Swapping side chains on a nanobody against a TfoX domain protein

Our target was the TfoX N-terminal domain-containing protein from Cellulomonas cellasea.

Target sequence: MTTVAQLRKAALDLPEVEEGTHFGMVSFSIRGRGFAAVTEDGAVQLHMDDQDAELGLAAHPTAERLVRMGRPIGIRVPLADVGGQALNGLVHAAWRSRAPKRLAERAD

Starting nanobody, numbered sequentially along the chain: QVQLQESGGGLVQPGGSLRLSCAASGDTSRIFYMGWYRQSPGKQRELVATIFGIGTTIHVYSVKGRFTISRENAKNAWYLQMNSLKPEDTGVYYCHARFYSGGNSWGQGTQVTVSS

Co-folded model of the target and the binder:
Amino acid sequence: MTTVAQLRKAALDLPEVEEGTHFGMVSFSIRGRGFAAVTEDGAVQLHMDDQDAELGLAAHPTAERLVRMGRPIGIRVPLADVGGQALNGLVHAAWRSRAPKRLAERAD
Amino acid sequence: QVQLQESGGGLVQPGGSLRLSCAASGDTSRIFYMGWYRQSPGKQRELVATIFGIGTTIHVYSVKGRFTISRENAKNAWYLQMNSLKPEDTGVYYCHARFYSGGNSWGQGTQVTVSS
Repeated sequence: MTTVAQLRKAALDLPEVEEGTHFGMVSFSIRGRGFAAVTEDGAVQLHMDDQDAELGLAAHPTAERLVRMGRPIGIRVPLADVGGQALNGLVHAAWRSRAPKRLAERAD
Repeated sequence: QVQLQESGGGLVQPGGSLRLSCAASGDTSRIFYMGWYRQSPGKQRELVATIFGIGTTIHVYSVKGRFTISRENAKNAWYLQMNSLKPEDTGVYYCHARFYSGGNSWGQGTQVTVSS
């Protein structure tokens, strides 16, 4: 069972991440670009390349692909359905999708 | 620049085990995560398991508890330990690398056949 606190730790351990709120819910961004946000129903929305989204979708039956204007933009998954280890990987993939390329290539 | 070569495939009876290996050459520091995919006859290639540079793993539901992805840092090698094999696990298994840059590298595949 993954909590908002575990999500916060996973996100803030990454370079240049800023925590914010959006409609009272926790969100995370890198240089003004949001990559993770908690929803009122206890899910997390993660912005990521569609190839990386397959990791979350293949392993979690309740995960949903997010699509905007016919383009995949990431995934939505209930926090309760994501193990803490998988969360770290998925949050990292979300951050990488929004981070400047130079920064993403040096983050390990 | 990163080249991947799989080994360890073969013919095995149901209930048996195999260990697949993936050897990487080149600049492996660029690897964001490694994975194994498989492709059964007439089907699309599907994810089996992933391991991130930070060590966390993801396994798809159908293999959870039976397959384990791991790595050996000293050898630039990644493994898929496959236990309790079933005929539906038959297929070509591909090693895959995803780079921090967003690029990919794929091995040529190794055949796994689980005879009924």

The structures and binding effects you will meet here, however plausible, were computed and never measured.

Step 1. With F32L+F52L+R98S+G102Q, the binder was predicted to associate far less readily than the starting design, which remained our working design. The binder's F32 had rested on target H92, A93 and R96, and its F52 on target L55 and G89. Its R98, in CDR3, had formed salt bridges with target D49 and D52, while its G102 only grazed the target. The variant found no reliable pose. Losing aromatic surface and charge pairing together probably cost too much, but we could not single out a swap.

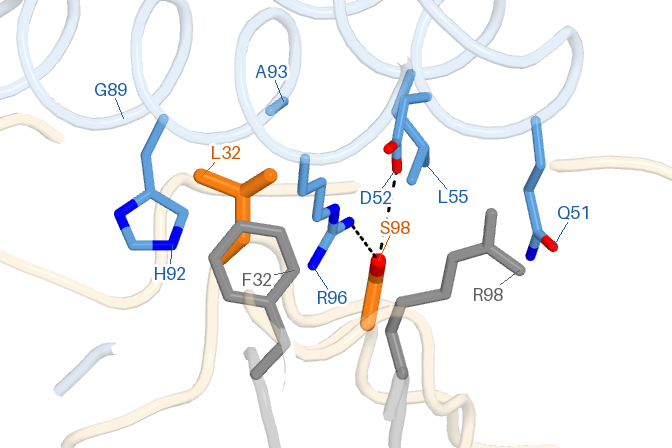
Binder swaps R98S and F32L near target Q51, D52, H92, A93 and R96, with old side chains gray, new ones orange and target residues blue. Dashes in these pictures mark polar contacts in a single prediction; the description keeps to bonds found in a majority of the models.

Step 2. For Y100L+G102E, predicted affinity stayed about level, and we kept the working design. In CDR3, leucine preserved the tyrosine's packing on target E105 and A107, along with the backbone hydrogen bond to target R96. The new glutamate, like the glycine, hardly reached R96. Apparently an aromatic ring was not essential at binder position 100.

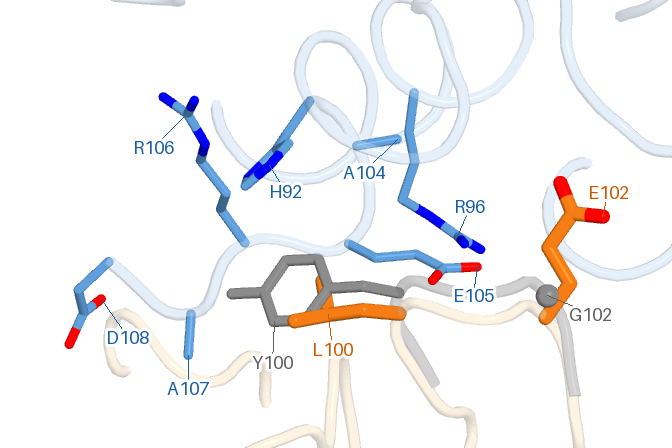
Y100L and G102E in the binder, with target H92, R96 and A104 through D108.

Step 3. T56I+R98K was classed as sharply affinity-reducing in the prediction and was dropped. The binder's T56, in CDR2, had lain against target Q85, and its R98 had paired with target D49 and D52. Isoleucine adds bulk, while lysine keeps the charge but offers fewer hydrogen-bond donors. Without a dependable pose, we could not tell which mattered.

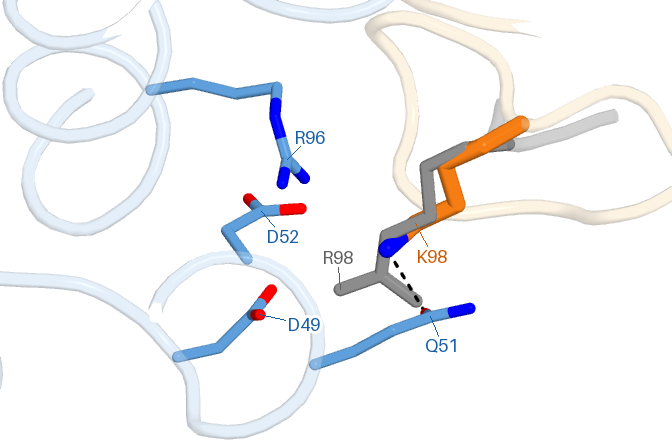
R98K in the binder, beside target D49, Q51, D52 and R96.

Step 4. Y100W was computed to be roughly binding-neutral, so the working design stood. The larger ring kept the tyrosine's contacts and spread onto target W95, R96, A104 and D108, while the binder's S101 lost its packing on target E105. Notice that covering more surface brought no clear predicted benefit.

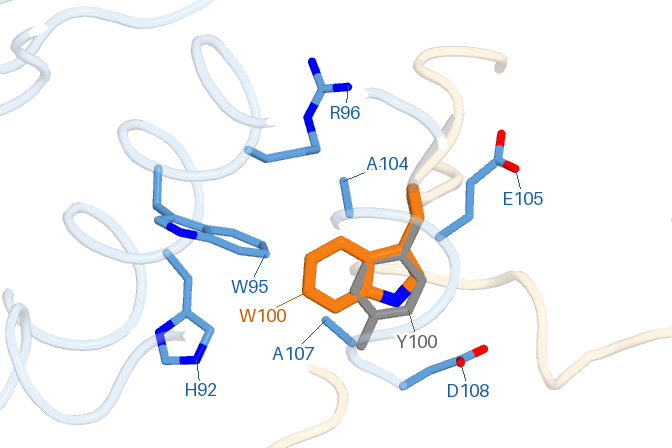
Y100W in the binder, among target H92, W95, R96, A104, E105, A107 and D108.

Step 5. The T56A+G103A variant gained predicted affinity and became the working design. Where threonine had touched target Q85, the binder's A56 packed on target N88. Next to it, binder I54 reached target H92, and the backbone of binder T57 hydrogen-bonded to Q85. Some CDR3 contacts faded, including the hydrogen bond from binder H96 to target Q51. The smaller side chain may have let CDR2 settle against the helix. Binder position 103 made no lasting contact either way, though we could not exclude an indirect contribution.

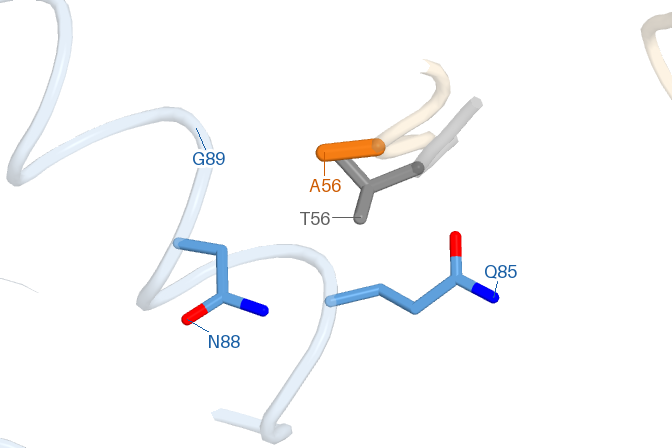
T56A in the binder, next to target Q85, N88 and G89.

Step 6. R98S, on its own, was expected to lower affinity and was not kept. The arginine had bridged to target D49 and D52 and hydrogen-bonded to target Q51. Serine gave all that up and formed a hydrogen bond to target R96 instead. A short, neutral side chain seemed a poor match for this acidic patch, despite new contacts elsewhere.

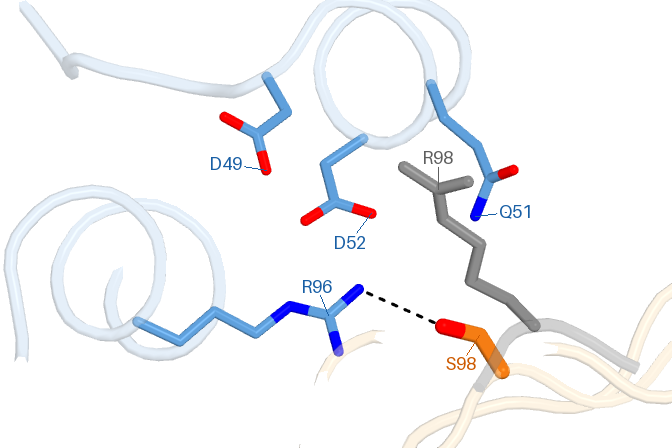
R98S in the binder, with target D49, Q51, D52 and R96.

Step 7. The Y33R variant was predicted to associate more readily than the working design, and it took over that role. In CDR1, the tyrosine had hydrogen-bonded to target D52 and packed on D52 and L55. Arginine made a salt bridge to D52 while still lying against L55, and binder Y100 picked up a hydrogen bond and packing with target H92. Arginine probably suited this spot because its charged tip could meet the acid while its hydrocarbon stem covered the leucine.

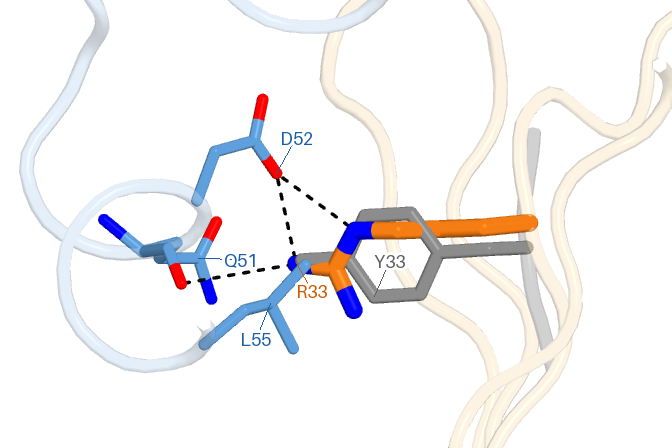
Y33R in the binder, alongside target Q51, D52 and L55.

Step 8. When R98S was tried on this new background, predicted affinity diminished, and the arginine stayed. Its links to target D49, Q51 and D52 vanished, and this time serine found no steady partner. The binder's N104 also lost its hydrogen bond to Q51. The nearby binder R33 apparently could not stand in for a positive charge at position 98.

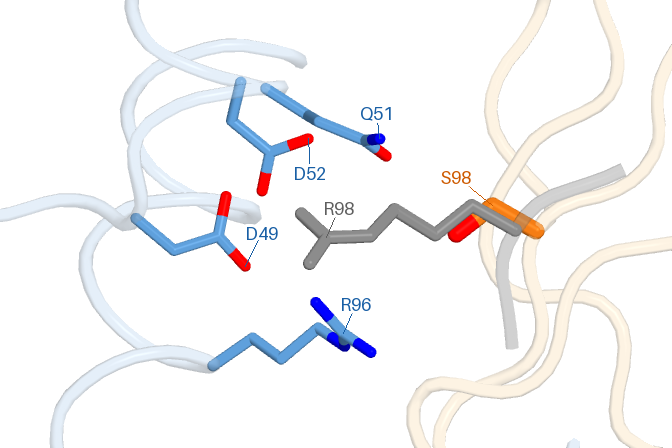
R98S in the R33-bearing binder, near target D49, Q51, D52 and R96.

Step 9. M34A came out of the prediction as about affinity-neutral and was not adopted. Neither methionine nor alanine at this CDR1 position held any contact with the target. The binder's framework Y61 gained a backbone hydrogen bond with target A58 and packing on target P61, without a clear effect on the outcome.

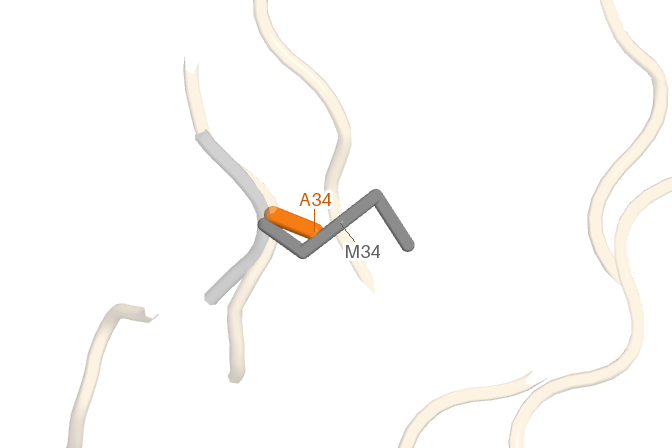
M34A in the binder, with no target residue close enough to draw.

Step 10. G55T+T57E was a large predicted loss for binding, leaving the working design in place. The binder's G55 had just brushed target Q85, and its T57 had hydrogen-bonded to Q85 through the backbone. No convincing pose emerged. Glycine allows backbone shapes that threonine resists, so the CDR2 turn may have been strained, although the added negative charge could also have been responsible.

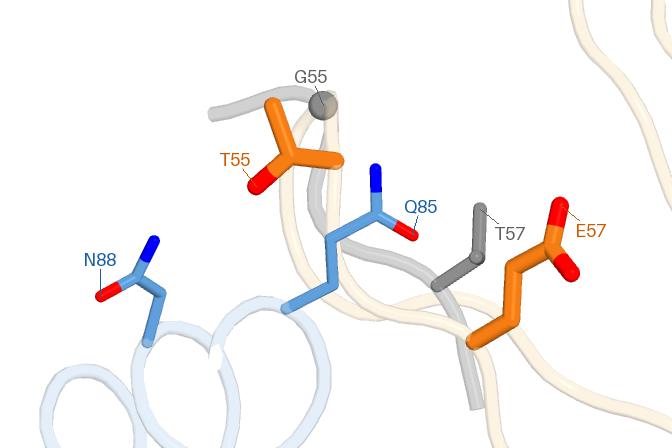
T57E and G55T in the binder, near target Q85 and N88.

Step 11. The F32A variant lost predicted affinity and was set aside. The CDR1 phenylalanine had covered target H92, A93 and R96, whereas alanine held on to none of them. Binder Y100 also lost its hydrogen bond to H92, and a new salt bridge from binder R30 to target E105 did not make up the difference. This lone swap suggested that the ring supplied useful packing on that helix.

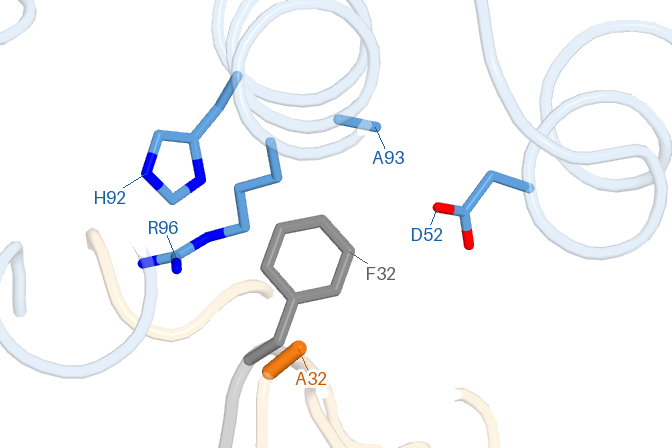
F32A in the binder, facing target D52, H92, A93 and R96.

Step 12. R30Y+F52L+R98A+F99Y was expected to lower affinity severely, and we discarded it. The binder's R30 and F99 had only skimmed target E105 and R96, respectively. Its F52, however, had packed on target L55 and G89, and its R98 had engaged the acidic patch. The variant had no trustworthy pose. Removing that charge fitted the earlier serine results, but the other swaps may have deepened the loss.

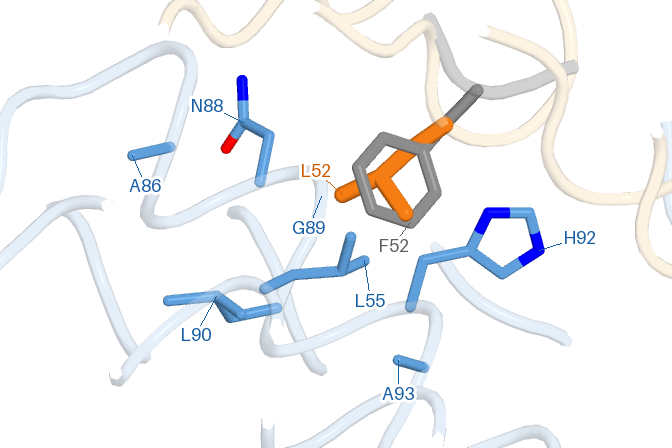
F52L in the binder, laid onto the earlier design's pose, with target L55, A86, G89, L90 and their neighbors.

Step 13. With R30N+R33L, the binder was predicted to associate less readily, so both arginines stayed. Its N30 packed on target E105, which R30 had scarcely met. But L33 lost the salt bridge to target D52 and made only glancing contact with target L55. Given what Y33R had shown, the missing charge at binder position 33 was the likelier cause, though it was not isolated here.

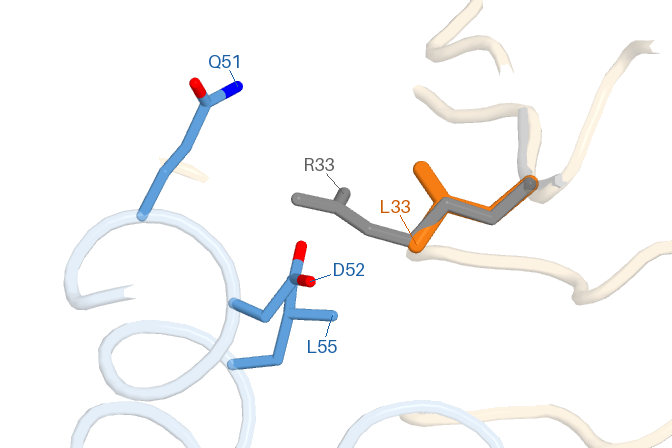
R33L in the binder, beside target Q51, D52 and L55.

Step 14. For G53S+R98K+F99Y+S101G, predicted affinity improved, and all four swaps entered the working design. The binder's K98 preserved the arginine's salt bridges to target D49 and D52 and its hydrogen bond to target Q51. Its S53 came lightly against target H92 and R106, where glycine had no steady contact, and positions 99 and 101 stayed marginal. Binder Y61 gained contacts with target A58 and P61, but those had also appeared in step 9 without benefit. So the contacts did not explain the gain. We did learn that lysine could serve at position 98, which cast suspicion on T56I in step 3, albeit on a different background.

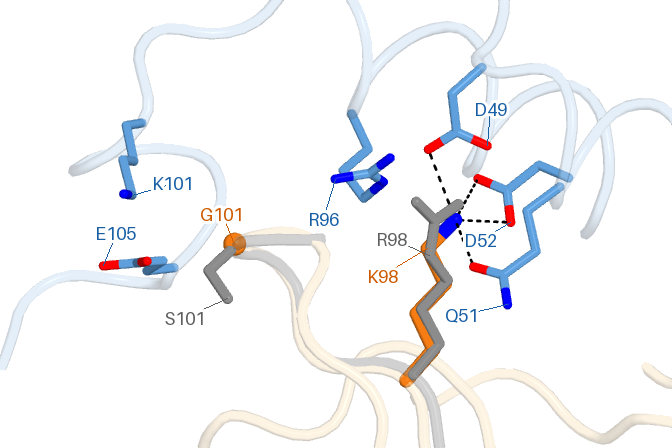
R98K and S101G in the binder, with target D49, Q51, D52, R96, K101 and E105.

Step 15. S29D+Y100D was classed as affinity-reducing by the prediction and was not carried forward. By now the binder's Y100 hydrogen-bonded to target H92 and R106 and packed broadly on them and on R96, A104 and E105. Aspartate kept only R96 as a partner, adding a salt bridge to it. Binder position 29 lost its faint touch on target R106. Since leucine and tryptophan had been tolerated at position 100, a lack of nonpolar bulk was a reasonable explanation, though S29D may have contributed.

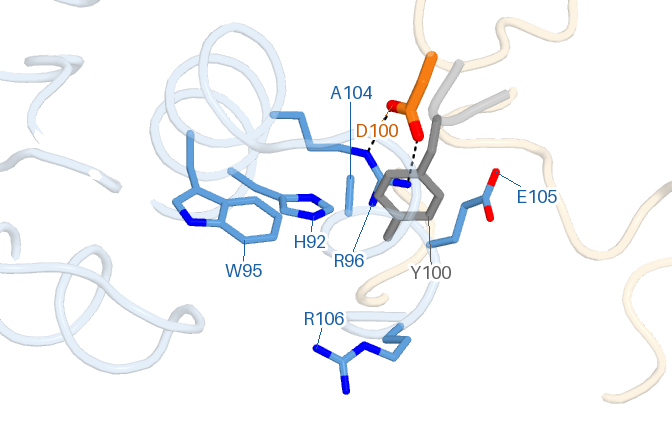
Y100D in the binder, among target H92, W95, R96, A104, E105 and R106.

Step 16. F52I+G55P+I58L+G101R was computed to be a heavy loss for binding, and the working design stood. In CDR2, the binder's F52 had packed on target L55 and G89, and its I58 on target A86 and L90. Both were reshaped, while proline stiffened the turn. The arginine in CDR3 replaced a glycine close to the target's positively charged R96 and K101. Any of these could have hurt, and no pose was firm enough to tell us.

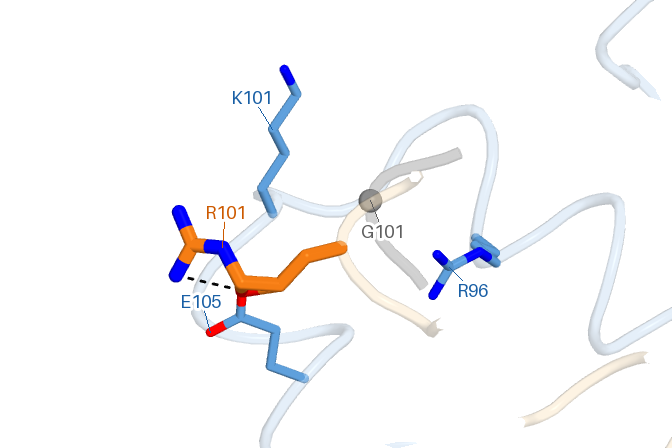
G101R in the binder, near target R96, K101 and E105.

Step 17. The A56G+I58E variant lost a great deal of predicted affinity and was dropped. The binder's A56 had rested on target N88, and its I58 on the nonpolar A86 and L90 of the target. We had no credible pose to inspect. Placing a carboxylate against such a surface is usually costly, so I58E was a natural suspect, but glycine also removed a packing methyl group.

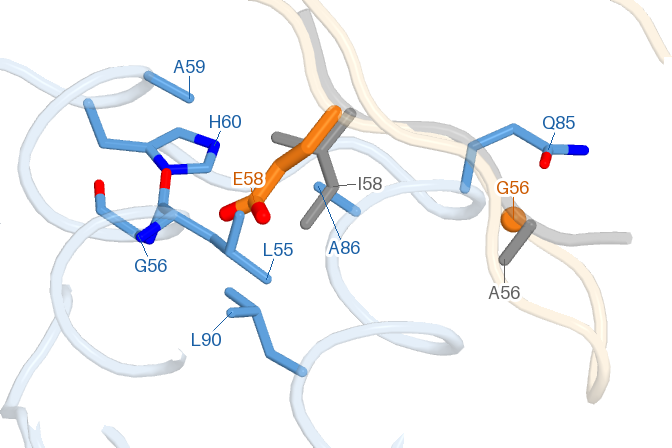
I58E and A56G in the binder, laid onto the earlier design's pose, with target L55, A59, Q85, A86 and L90.

Step 18. T50K+I54Y+G101T+N104W was expected to lower affinity greatly and was not kept. The binder's T50 had packed on target L55, its I54 on target N88 and H92, and its N104 had hydrogen-bonded to target Q51. Its G101 had made only passing contact. Every swap added bulk, so crowding was plausible, but the variant settled into no reliable pose that could confirm it.

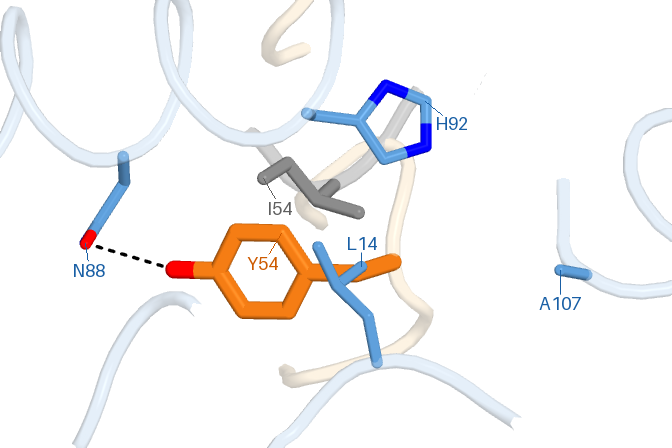
I54Y in the binder, with target L14, N88, H92 and A107.

The best design overall was therefore the one from step 14, carrying Y33R+G53S+T56A+R98K+F99Y+S101G+G103A. It was predicted to bind far better than the starting nanobody, with a confidently modelled interface.

Final sequence: QVQLQESGGGLVQPGGSLRLSCAASGDTSRIFRMGWYRQSPGKQRELVATIFSIGATIHVYSVKGRFTISRENAKNAWYLQMNSLKPEDTGVYYCHAKYYGGANSWGQGTQVTVSS

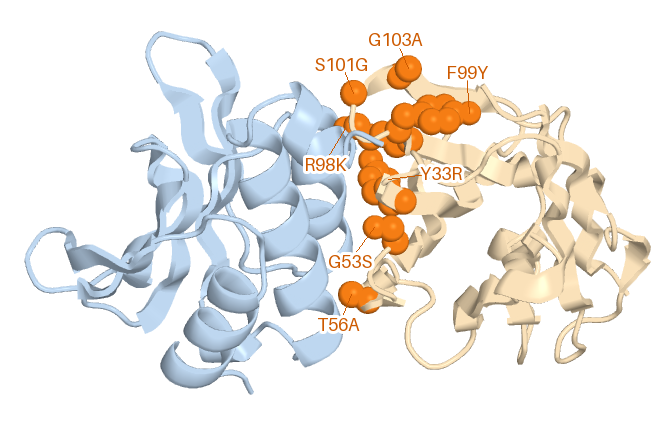
The whole final complex, with the target pale blue, the binder pale orange and the side chains that differ from the start as orange spheres.

So what did this target want from a binder? First, the predictions favored long, positively charged side chains facing its D49 and D52: arginine at binder position 33, and arginine or lysine at 98. Target Q51 offered hydrogen bonds to that same residue 98 and to binder N104.

Second, they favored nonpolar cover for the target's helices. Binder F32 on target H92, A93 and R96 had the most direct support. Binder L47, T50 and F52 gathered around target L55, and binder I58 lay on target A86 and L90, though none of these was tested alone. Binder position 100 accepted tyrosine, leucine or tryptophan, with no clear reward for extra size.

Third, they favored a compact CDR2 turn near target Q85 and N88, with glycine at binder position 55 and alanine at 56, although that evidence came from combined swaps.

The predictions argued against removing the charge at binder position 98 or trimming 32 to alanine. More tentatively, they discouraged leucine at 33, acidic side chains at 58 or 100, and added bulk or rigidity in the CDR2 turn.